# Designing a minibinder against a hemerythrin-like protein

The target is a hemerythrin-like domain-containing protein from Pseudomonadota, possibly one domain of a longer chain. Its site is a helical surface where hydrophobic side chains lie among histidines and charged residues.

Target sequence: MVQDIQSRSTHIADRPGAVEITLMLARLTGILRIHLALEDEILYPALRKSSHPRTAEIGERAWREMGGLADVFLDFVDRWKRADVLLAQQARFRSESAEVFTALAQRIDMEHREIYPLAEQIAATRAA

The binder has 89 residues and meets the site mainly through its third helix.

Starting sequence: MSKKEEKFQEKIYKFKRKAVKKFIKSYFGGDADEDFEEELLEEVDELLEKVREKHEKGGVSPEELTLLFRIYVLKFLSDEIKKFIFDLS

Predicted starting complex, target first:
């Protein structure tokens, strides 16, 4: 069923629903850790090796900002990893998740808009 | 399919298998689920279309292909993160 995702987190009616949310958070954490590792190993070194100083500055800033956001997200997941805590404090979960998820979505939009095209341009230039 | 296209398709198929296998081994230890692997393969197919255009214009170096593959994996992972954020929000 294509449910409104906000209604799922807004209406955590029972323990099975809360358990489902904690499992989704765990999966999101795994995907995010892999994303961060690949960025650290490949993306940001490629940007920082650019002979264009502006590109290197963009890469450095983006790397630092993502590190801080990752820390905030991991702390958030640690607080909400238990279904009984989620059920007991739903209003707090909704407030904190809205802030964290907005920040992640905004970061991902920036990456698609600014970072990935720049990295693709660097790849094409090195092959030329 | 021409012989030239057959060689290109075989080369790209070998790259696709090797690159996806190496990524999964490096980051999942070989434990990624089938749905995730299938979605990643679809993202690599989008890369193949871009590489096909460039091949017709003069070729793609192994270094360029490897870097582009990793950028596409990052784009795929960021899209997965957005899907989960949407589902949780």
């Amino acid at each position: 069923m294509v449910q409104d995702i906000q209604s799922r987190s807004t209406h955590i009616a029972d323990r099975p629903g809360a358990v489902e949310i904690t499992l989704m958070l765990a999966r999101l954490t795994g995907i995010l850790r892999i994303h961060l590792a690949l960025e650290d190993e490949i993306l940001y070194p490629a940007l920082r090796k650019s002979s264009h100083p502006r590109t290197a500055e963009i890469g450095e800033r983006a790397w630092r900002e993502m590190g801080g956001l990752a820390d905030v997200f991991l702390d958030f997941v640690d607080r909400w990893k238990r279904a009984d805590v989620l059920l007991a404090q739903q209003a707090r979960f909704r407030s904190e998740s809205a802030e964290v998820f907005t920040a992640l979505a905004q970061r991902i939009d920036m990456e698609h808009r600014e970072i990935y095209p720049l990295a693709e341009q660097i790849a094409a230039t090195r092959a030329a | 399919m021409s012989k030239k296209e057959e060689k290109f398709q075989e080369k790209i198929y070998k790259f696709k298998r090797k690159a996806v296998k190496k990524f999964i081994k490096s980051y999942f230890g070989g434990d990624a689920d089938e749905d995730f692997e299938e979605e990643l393969l679809e993202e690599v197919d989008e890369l193949l279309e871009k590489v096909r255009e460039k091949h017709e214009k003069g070729g793609v170096s192994p270094e360029e292909l490897t870097l582009l593959f990793r950028i596409y994996v990052l784009k795929f992972l960021s899209d997965e993160i957005k899907k989960f954020i949407f589902d949780l929000s």

All structures here are computed, and every effect on binding is an estimate that no experiment has checked. Each variant is made from the baseline, the best design so far, and compared with it. Mutations always refer to the binder.

## Helix 3 and its neighbors

What happens with F36->Q in helix 2 and I71->L, V73->L and F86->M in helix 3?

Prediction: A loss, with no reliable model of the complex. In the baseline, binder I71 rests on target A119 and E120, and binder V73 on target L38, while both phenylalanines hardly reach the target. The leucines may fit differently, but no single mutation can be blamed.

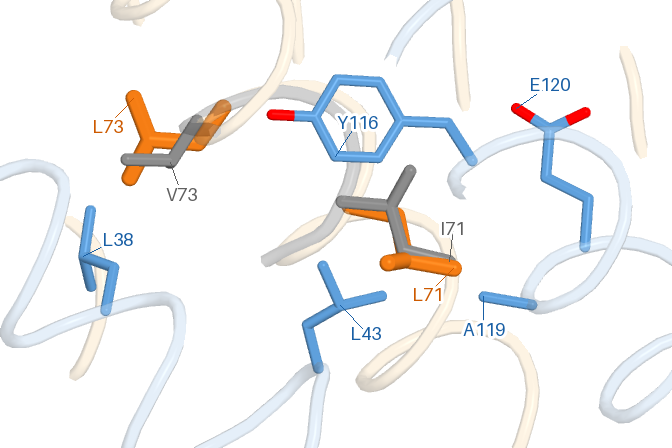
I71->L and V73->L near target L38, A119 and E120, with old side chains gray, new ones orange and target residues blue. Only one of the repeated predictions is pictured each time, with dashes for its possible hydrogen bonds; some don't hold up in repeat predictions, and the text doesn't count them.

How does the binder fare with F28->W in a loop and I81->A in helix 3?

Prediction: Essentially no change. The tryptophan keeps target I34 and adds G30, while the alanine only grazes target L28, I31, L32 and I108, which isoleucine presses against. The effects may offset each other.

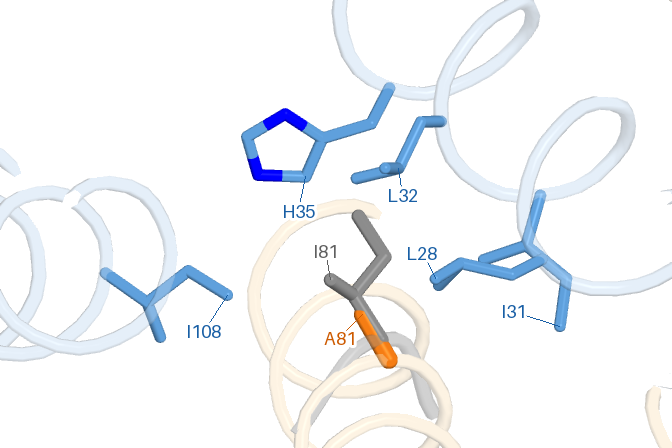
I81->A among target L28, I31, L32, H35 and I108.

What comes of E64->D and E80->A, both in helix 3?

Prediction: The pair brings a loss. Binder E64 originally touches target A127, and binder E80 touches target I31. Shorter side chains might give up that packing, but the variant cannot be placed reliably enough to tell.

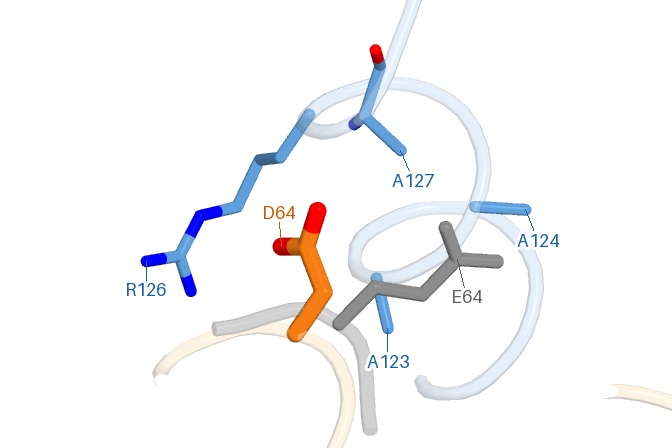
E64->D beside target A123, A124, R126 and A127.

What if helix 3 takes L74->F and L88->Q?

Prediction: A loss, again without a dependable bound structure. Binder L74 normally sits among target H35, L38, E39, L43 and Y116, and binder L88 against target I21, M24, L25 and F101. A ring could crowd the first spot, and a polar amide may suit the oily second one poorly.

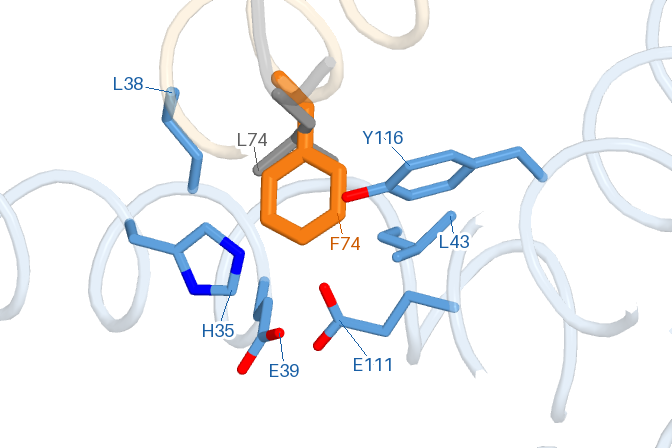
L74->F among target H35, L38, E39, L43 and Y116.

What do R70->W and L74->I do in the same helix?

Prediction: They give a gain and both enter the baseline. Arginine touches target I42, whereas tryptophan covers L38 as well, plausibly a better match for these hydrophobic residues. The isoleucine keeps target L38, E39 and Y116, leaves L43, and makes a backbone hydrogen bond to target H35. This variant does not separate their contributions.

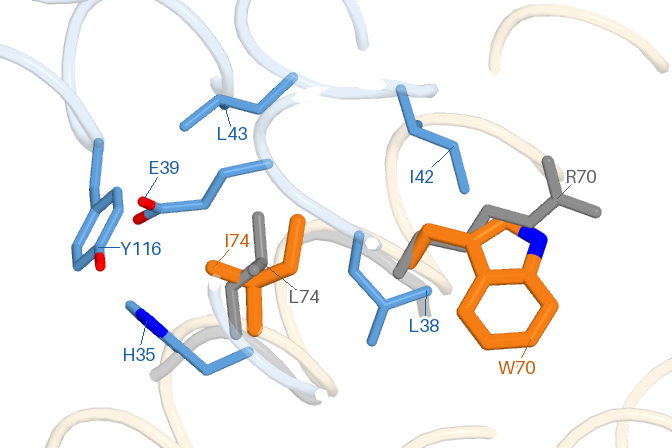
R70->W and L74->I with target H35, L38, E39, I42 and Y116.

## The middle and ends of helix 3

How does K75->E combine with I81->A?

Prediction: The result is about level. Glutamate replaces a salt bridge to target E120 with a nearby like charge, and the alanine retains only target L32 from the isoleucine's cluster. Both look unfavorable, so the contacts do not explain this tolerance.

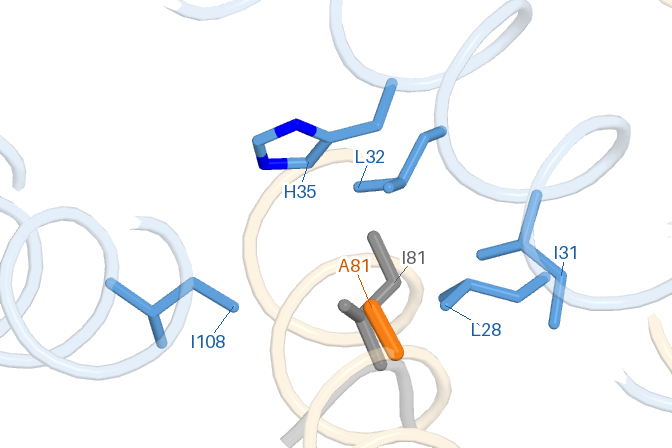
I81->A facing target L28, I31, L32, H35 and I108.

What is the effect of L77->Y with I85->L?

Prediction: A large loss. The tyrosine keeps target I34 and H35 and adds L38, while the new leucine keeps target F101 and L104 and adds A105. Elsewhere, binder D33 loses its salt bridge to target R27. The new shapes may disturb the wider fit despite touching more residues.

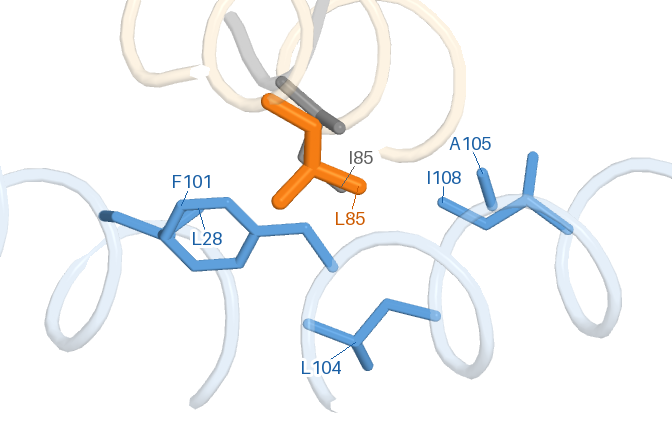
I85->L near target F101, L104 and A105.

What follows from I85->R and D87->L?

Prediction: Neither gain nor loss. The arginine holds target F101 but lets go of L104. The leucine lies against target I5, where aspartate only brushes target D4, perhaps making up the difference.

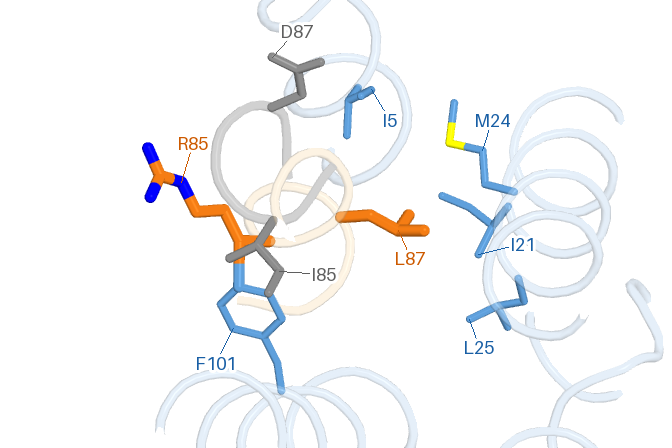
I85->R and D87->L near target I5, M24 and F101, with the old binder superimposed on the new pose.

What about E64->Q, L67->F, D79->I and I85->R together?

Prediction: Little changes overall. The binder shifts, the phenylalanine adds target I42 and A119, and the glutamine hydrogen-bonds to the backbone of target A123. Against that, the isoleucine gives up a hydrogen bond to target H112, and the arginine leaves target F101 and L104. Helpful and harmful changes may cancel.

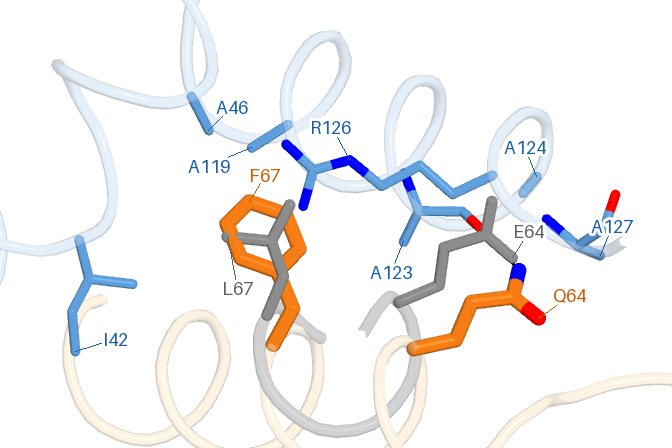
L67->F and E64->Q with target I42, A46, A119, A123 and A127.

How do I71->V, S78->G, D87->K and L88->I fare?

Prediction: They roughly match the baseline. The valine loosens its contact with target A119 and E120, and glycine loses serine's hydrogen bond to target H112. The lysine only skims the target, and the isoleucine preserves packing on target M24 and F101. Smaller residues appear tolerable at binder positions 71 and 78.

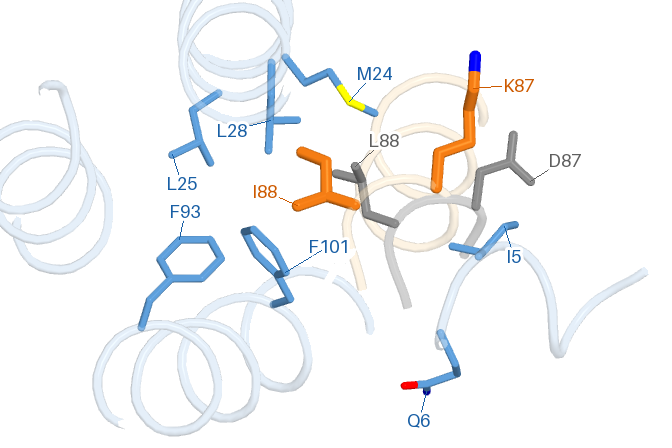
L88->I and D87->K near target M24, L25 and F101.

What happens with I81->V and D87->E?

Prediction: No appreciable change. Valine keeps target L28, L32 and I108 but not I31 or H35, apparently enough hydrophobic contact. The glutamate, like the aspartate before it, scarcely meets the target.

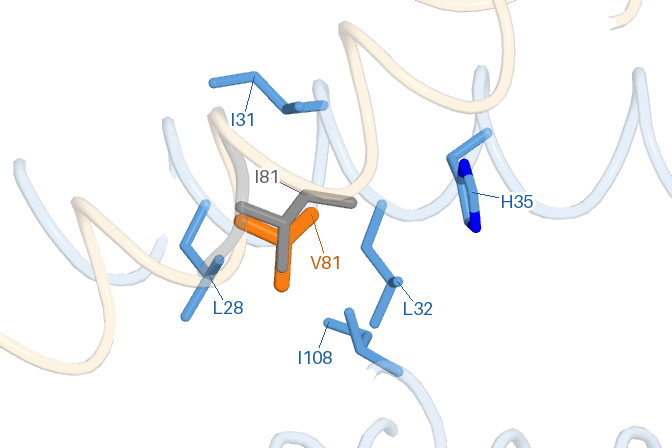
I81->V among target L28, I31, L32, H35 and I108.

## Helices 1 and 2 alongside helix 3

What results from F23->L in helix 1 and L67->F in helix 3?

Prediction: A gain, and both mutations are carried forward. Binder position 23 touches target I34 and L38 either way. At binder position 67, the ring extends leucine's contacts with target A46 and A123 to I42, A119 and I122. Bridging these hydrophobic patches is a plausible cause, though L67->F is never tested alone.

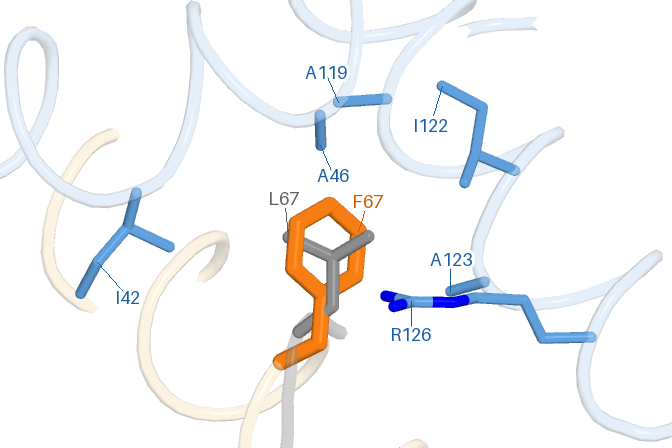
L67->F among target I42, A46, A119, I122 and A123.

What if V51->K in helix 2 joins E80->N, K82->L and D87->K in helix 3?

Prediction: This set yields a gain and becomes the baseline. Binder K51 forms a salt bridge with target E120, where valine has no steady contact. The leucine trades a salt bridge to target D109 for nonpolar contact with target A105, keeping I108. Binder N80 and K87 firm up glancing contacts with target I31 and M24, respectively. The credit belongs to the group.

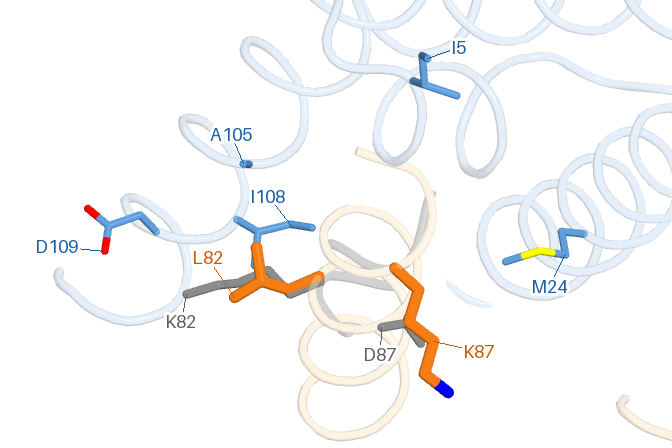
K82->L and D87->K with target M24, A105, I108 and D109.

## The target-facing side of helix 3 and its surroundings

How does the design respond to E64->I and I81->Q?

Prediction: With a large loss. The new isoleucine touches target R126 and A127 instead of A123 and A124. The glutamine hydrogen-bonds to target H35 but loses L32 and I108. Since variants with alanine or valine at binder position 81 hold level, burying a polar group may cost more than shrinking the side chain, though E64->I could contribute.

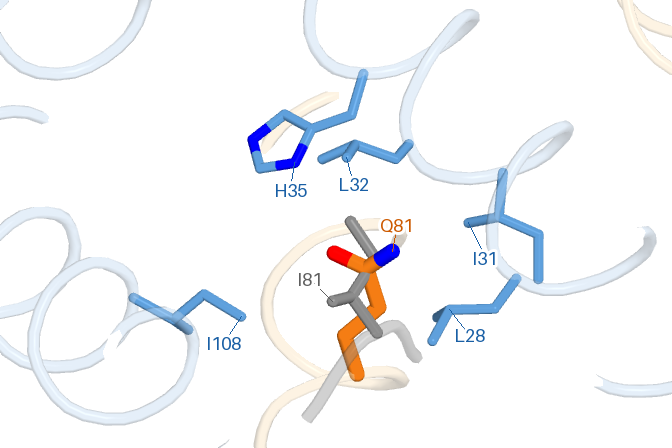
I81->Q among target L28, I31, L32, H35 and I108.

What comes of F36->L in helix 2 with K75->P, L77->F and I85->L in helix 3?

Prediction: The loss is large. Binder position 36 switches from target I31 to R27, and the proline loses target H112 and may distort the helix. The phenylalanine adds target L38, and binder L85 adds target A105. Both variants pairing an aromatic residue at 77 with I85->L fare badly, leaving either mutation suspect.

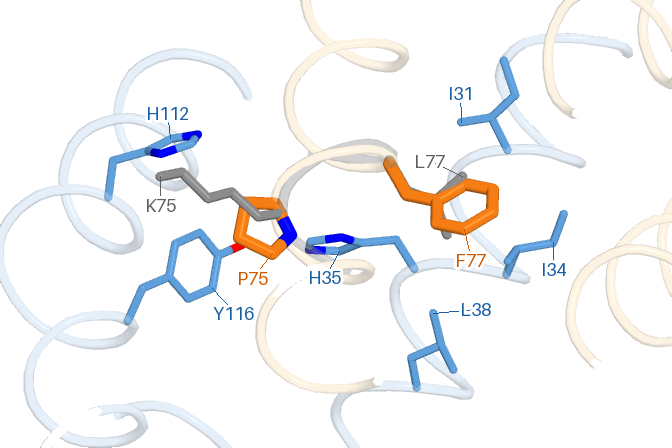
L77->F and K75->P near target I34, H35, L38, H112 and Y116.

What do A19->R in helix 1 and the reversal I74->L do?

Prediction: They make no real difference. The arginine creates a salt bridge to target E41 from a position previously out of contact, and the leucine regains target L43. Binder position 74 seems to accept either isomer, hinting that tryptophan matters more in the earlier predicted gain.

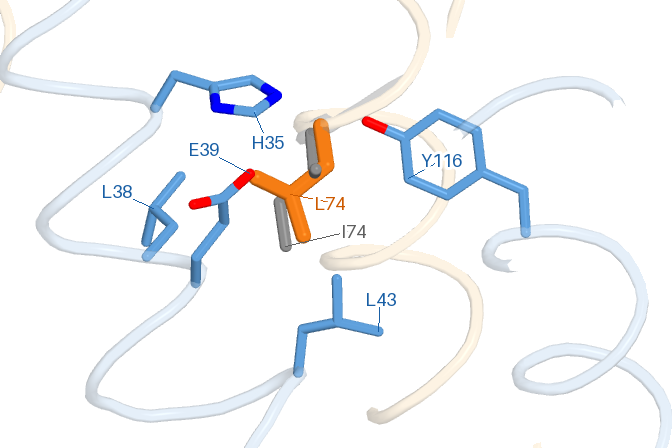
I74->L among target H35, L38, E39, L43 and Y116.

What is the outcome of I71->Y with S78->R?

Prediction: A large loss follows. The tyrosine leaves target L43 and hydrogen-bonds to target E120, while the arginine reaches beyond target Y116 to H35 and I108. Binder D79 loses its hydrogen bond to target H112, and binder I74 parts from target Y116, suggesting that the added bulk displaces neighbors.

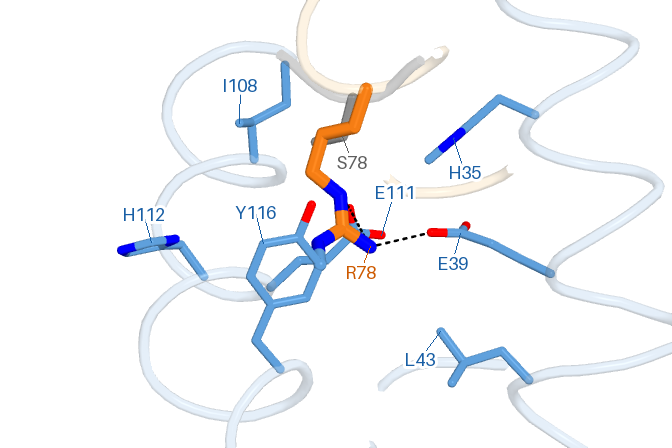
S78->R near target H35, I108, H112 and Y116.

How about Y27->Q in helix 1, S61->W in a loop, and S78->F and I85->Y in helix 3?

Prediction: Together they cause a large loss. The glutamine drops target G30 and R33, and the tryptophan finds no lasting partner. Binder F78 reaches residues including target M66 and R107, and binder Y85 hydrogen-bonds to target S97. Meanwhile binder I81 loses target H35 and I108, so the new rings may disrupt existing packing.

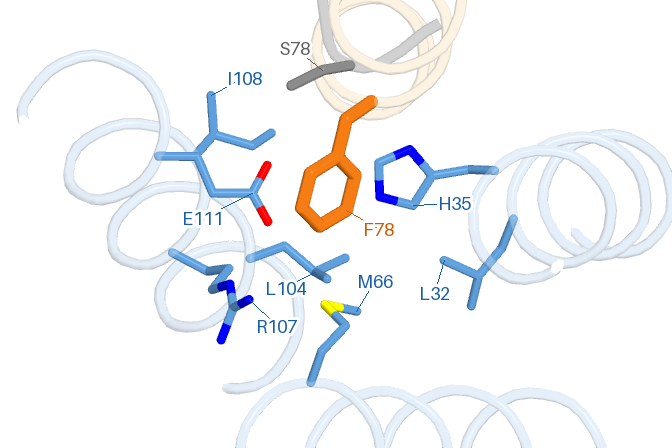
S78->F among target H35, M66, L104, R107, I108 and E111.

What happens with Q9->I in helix 1 and E64->Q, I74->L and S78->R in helix 3?

Prediction: Another large loss. Binder position 9 stays out of contact, the glutamine bonds to the backbone of target A123, and the leucine adds target H35 and L43. The arginine lies against target I108 and H112, and binder D79 again loses its hydrogen bond. Because E64->Q and I74->L also appear in level variants, S78->R is the likeliest cause.

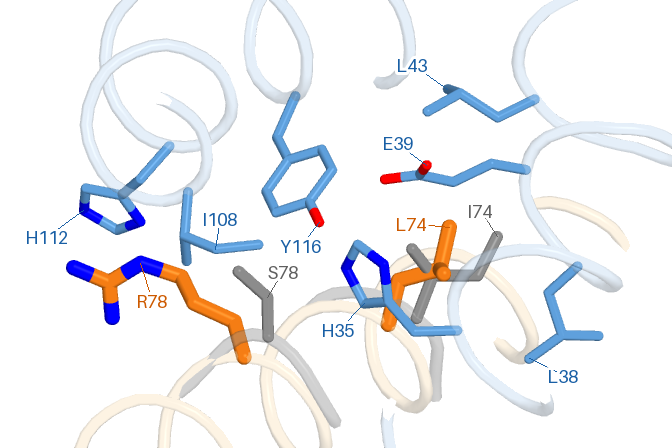
I74->L and S78->R with target H35, L43, I108, H112 and Y116.

## The whole interface

The best design carries F23->L, V51->K, L67->F, R70->W, L74->I, E80->N, K82->L and D87->K. It shows a large predicted gain over the start, and its interface is modeled with confidence.

Final sequence: MSKKEEKFQEKIYKFKRKAVKKLIKSYFGGDADEDFEEELLEEVDELLEKKREKHEKGGVSPEELTFLFWIYVIKFLSDNILKFIFKLS

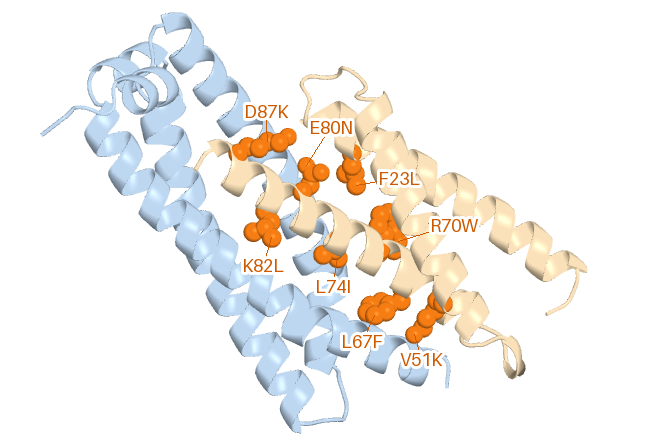
The final complex, with the target pale blue, the binder pale orange and side chains that differ from the start as orange spheres.

What does this target want from a binder?

The predictions favor a long hydrophobic face on helix 3. Near its start, aromatic residues suit: binder F67 spans target I42, A46 and A123, and binder W70 covers target L38 and I42. Farther along, binder I71, I74, L77, I81, L82, I85 and L88 supply aliphatic packing, joined by the ring of F84. Polar support comes from binder K51, D33 and D79, paired with target E120, R27 and H112, respectively.

They also favor a small residue at binder position 78 and a nonpolar one at 81. Predicted losses accompany arginine or phenylalanine at 78, glutamine at 81 or 88, proline at 75, leucine at 85, and aromatic rings at 71, 74 or 77. These mutations all come in combinations, so each warning is an inference. Extra contacts alone are a poor guide, since several variants add them and still show a large predicted loss.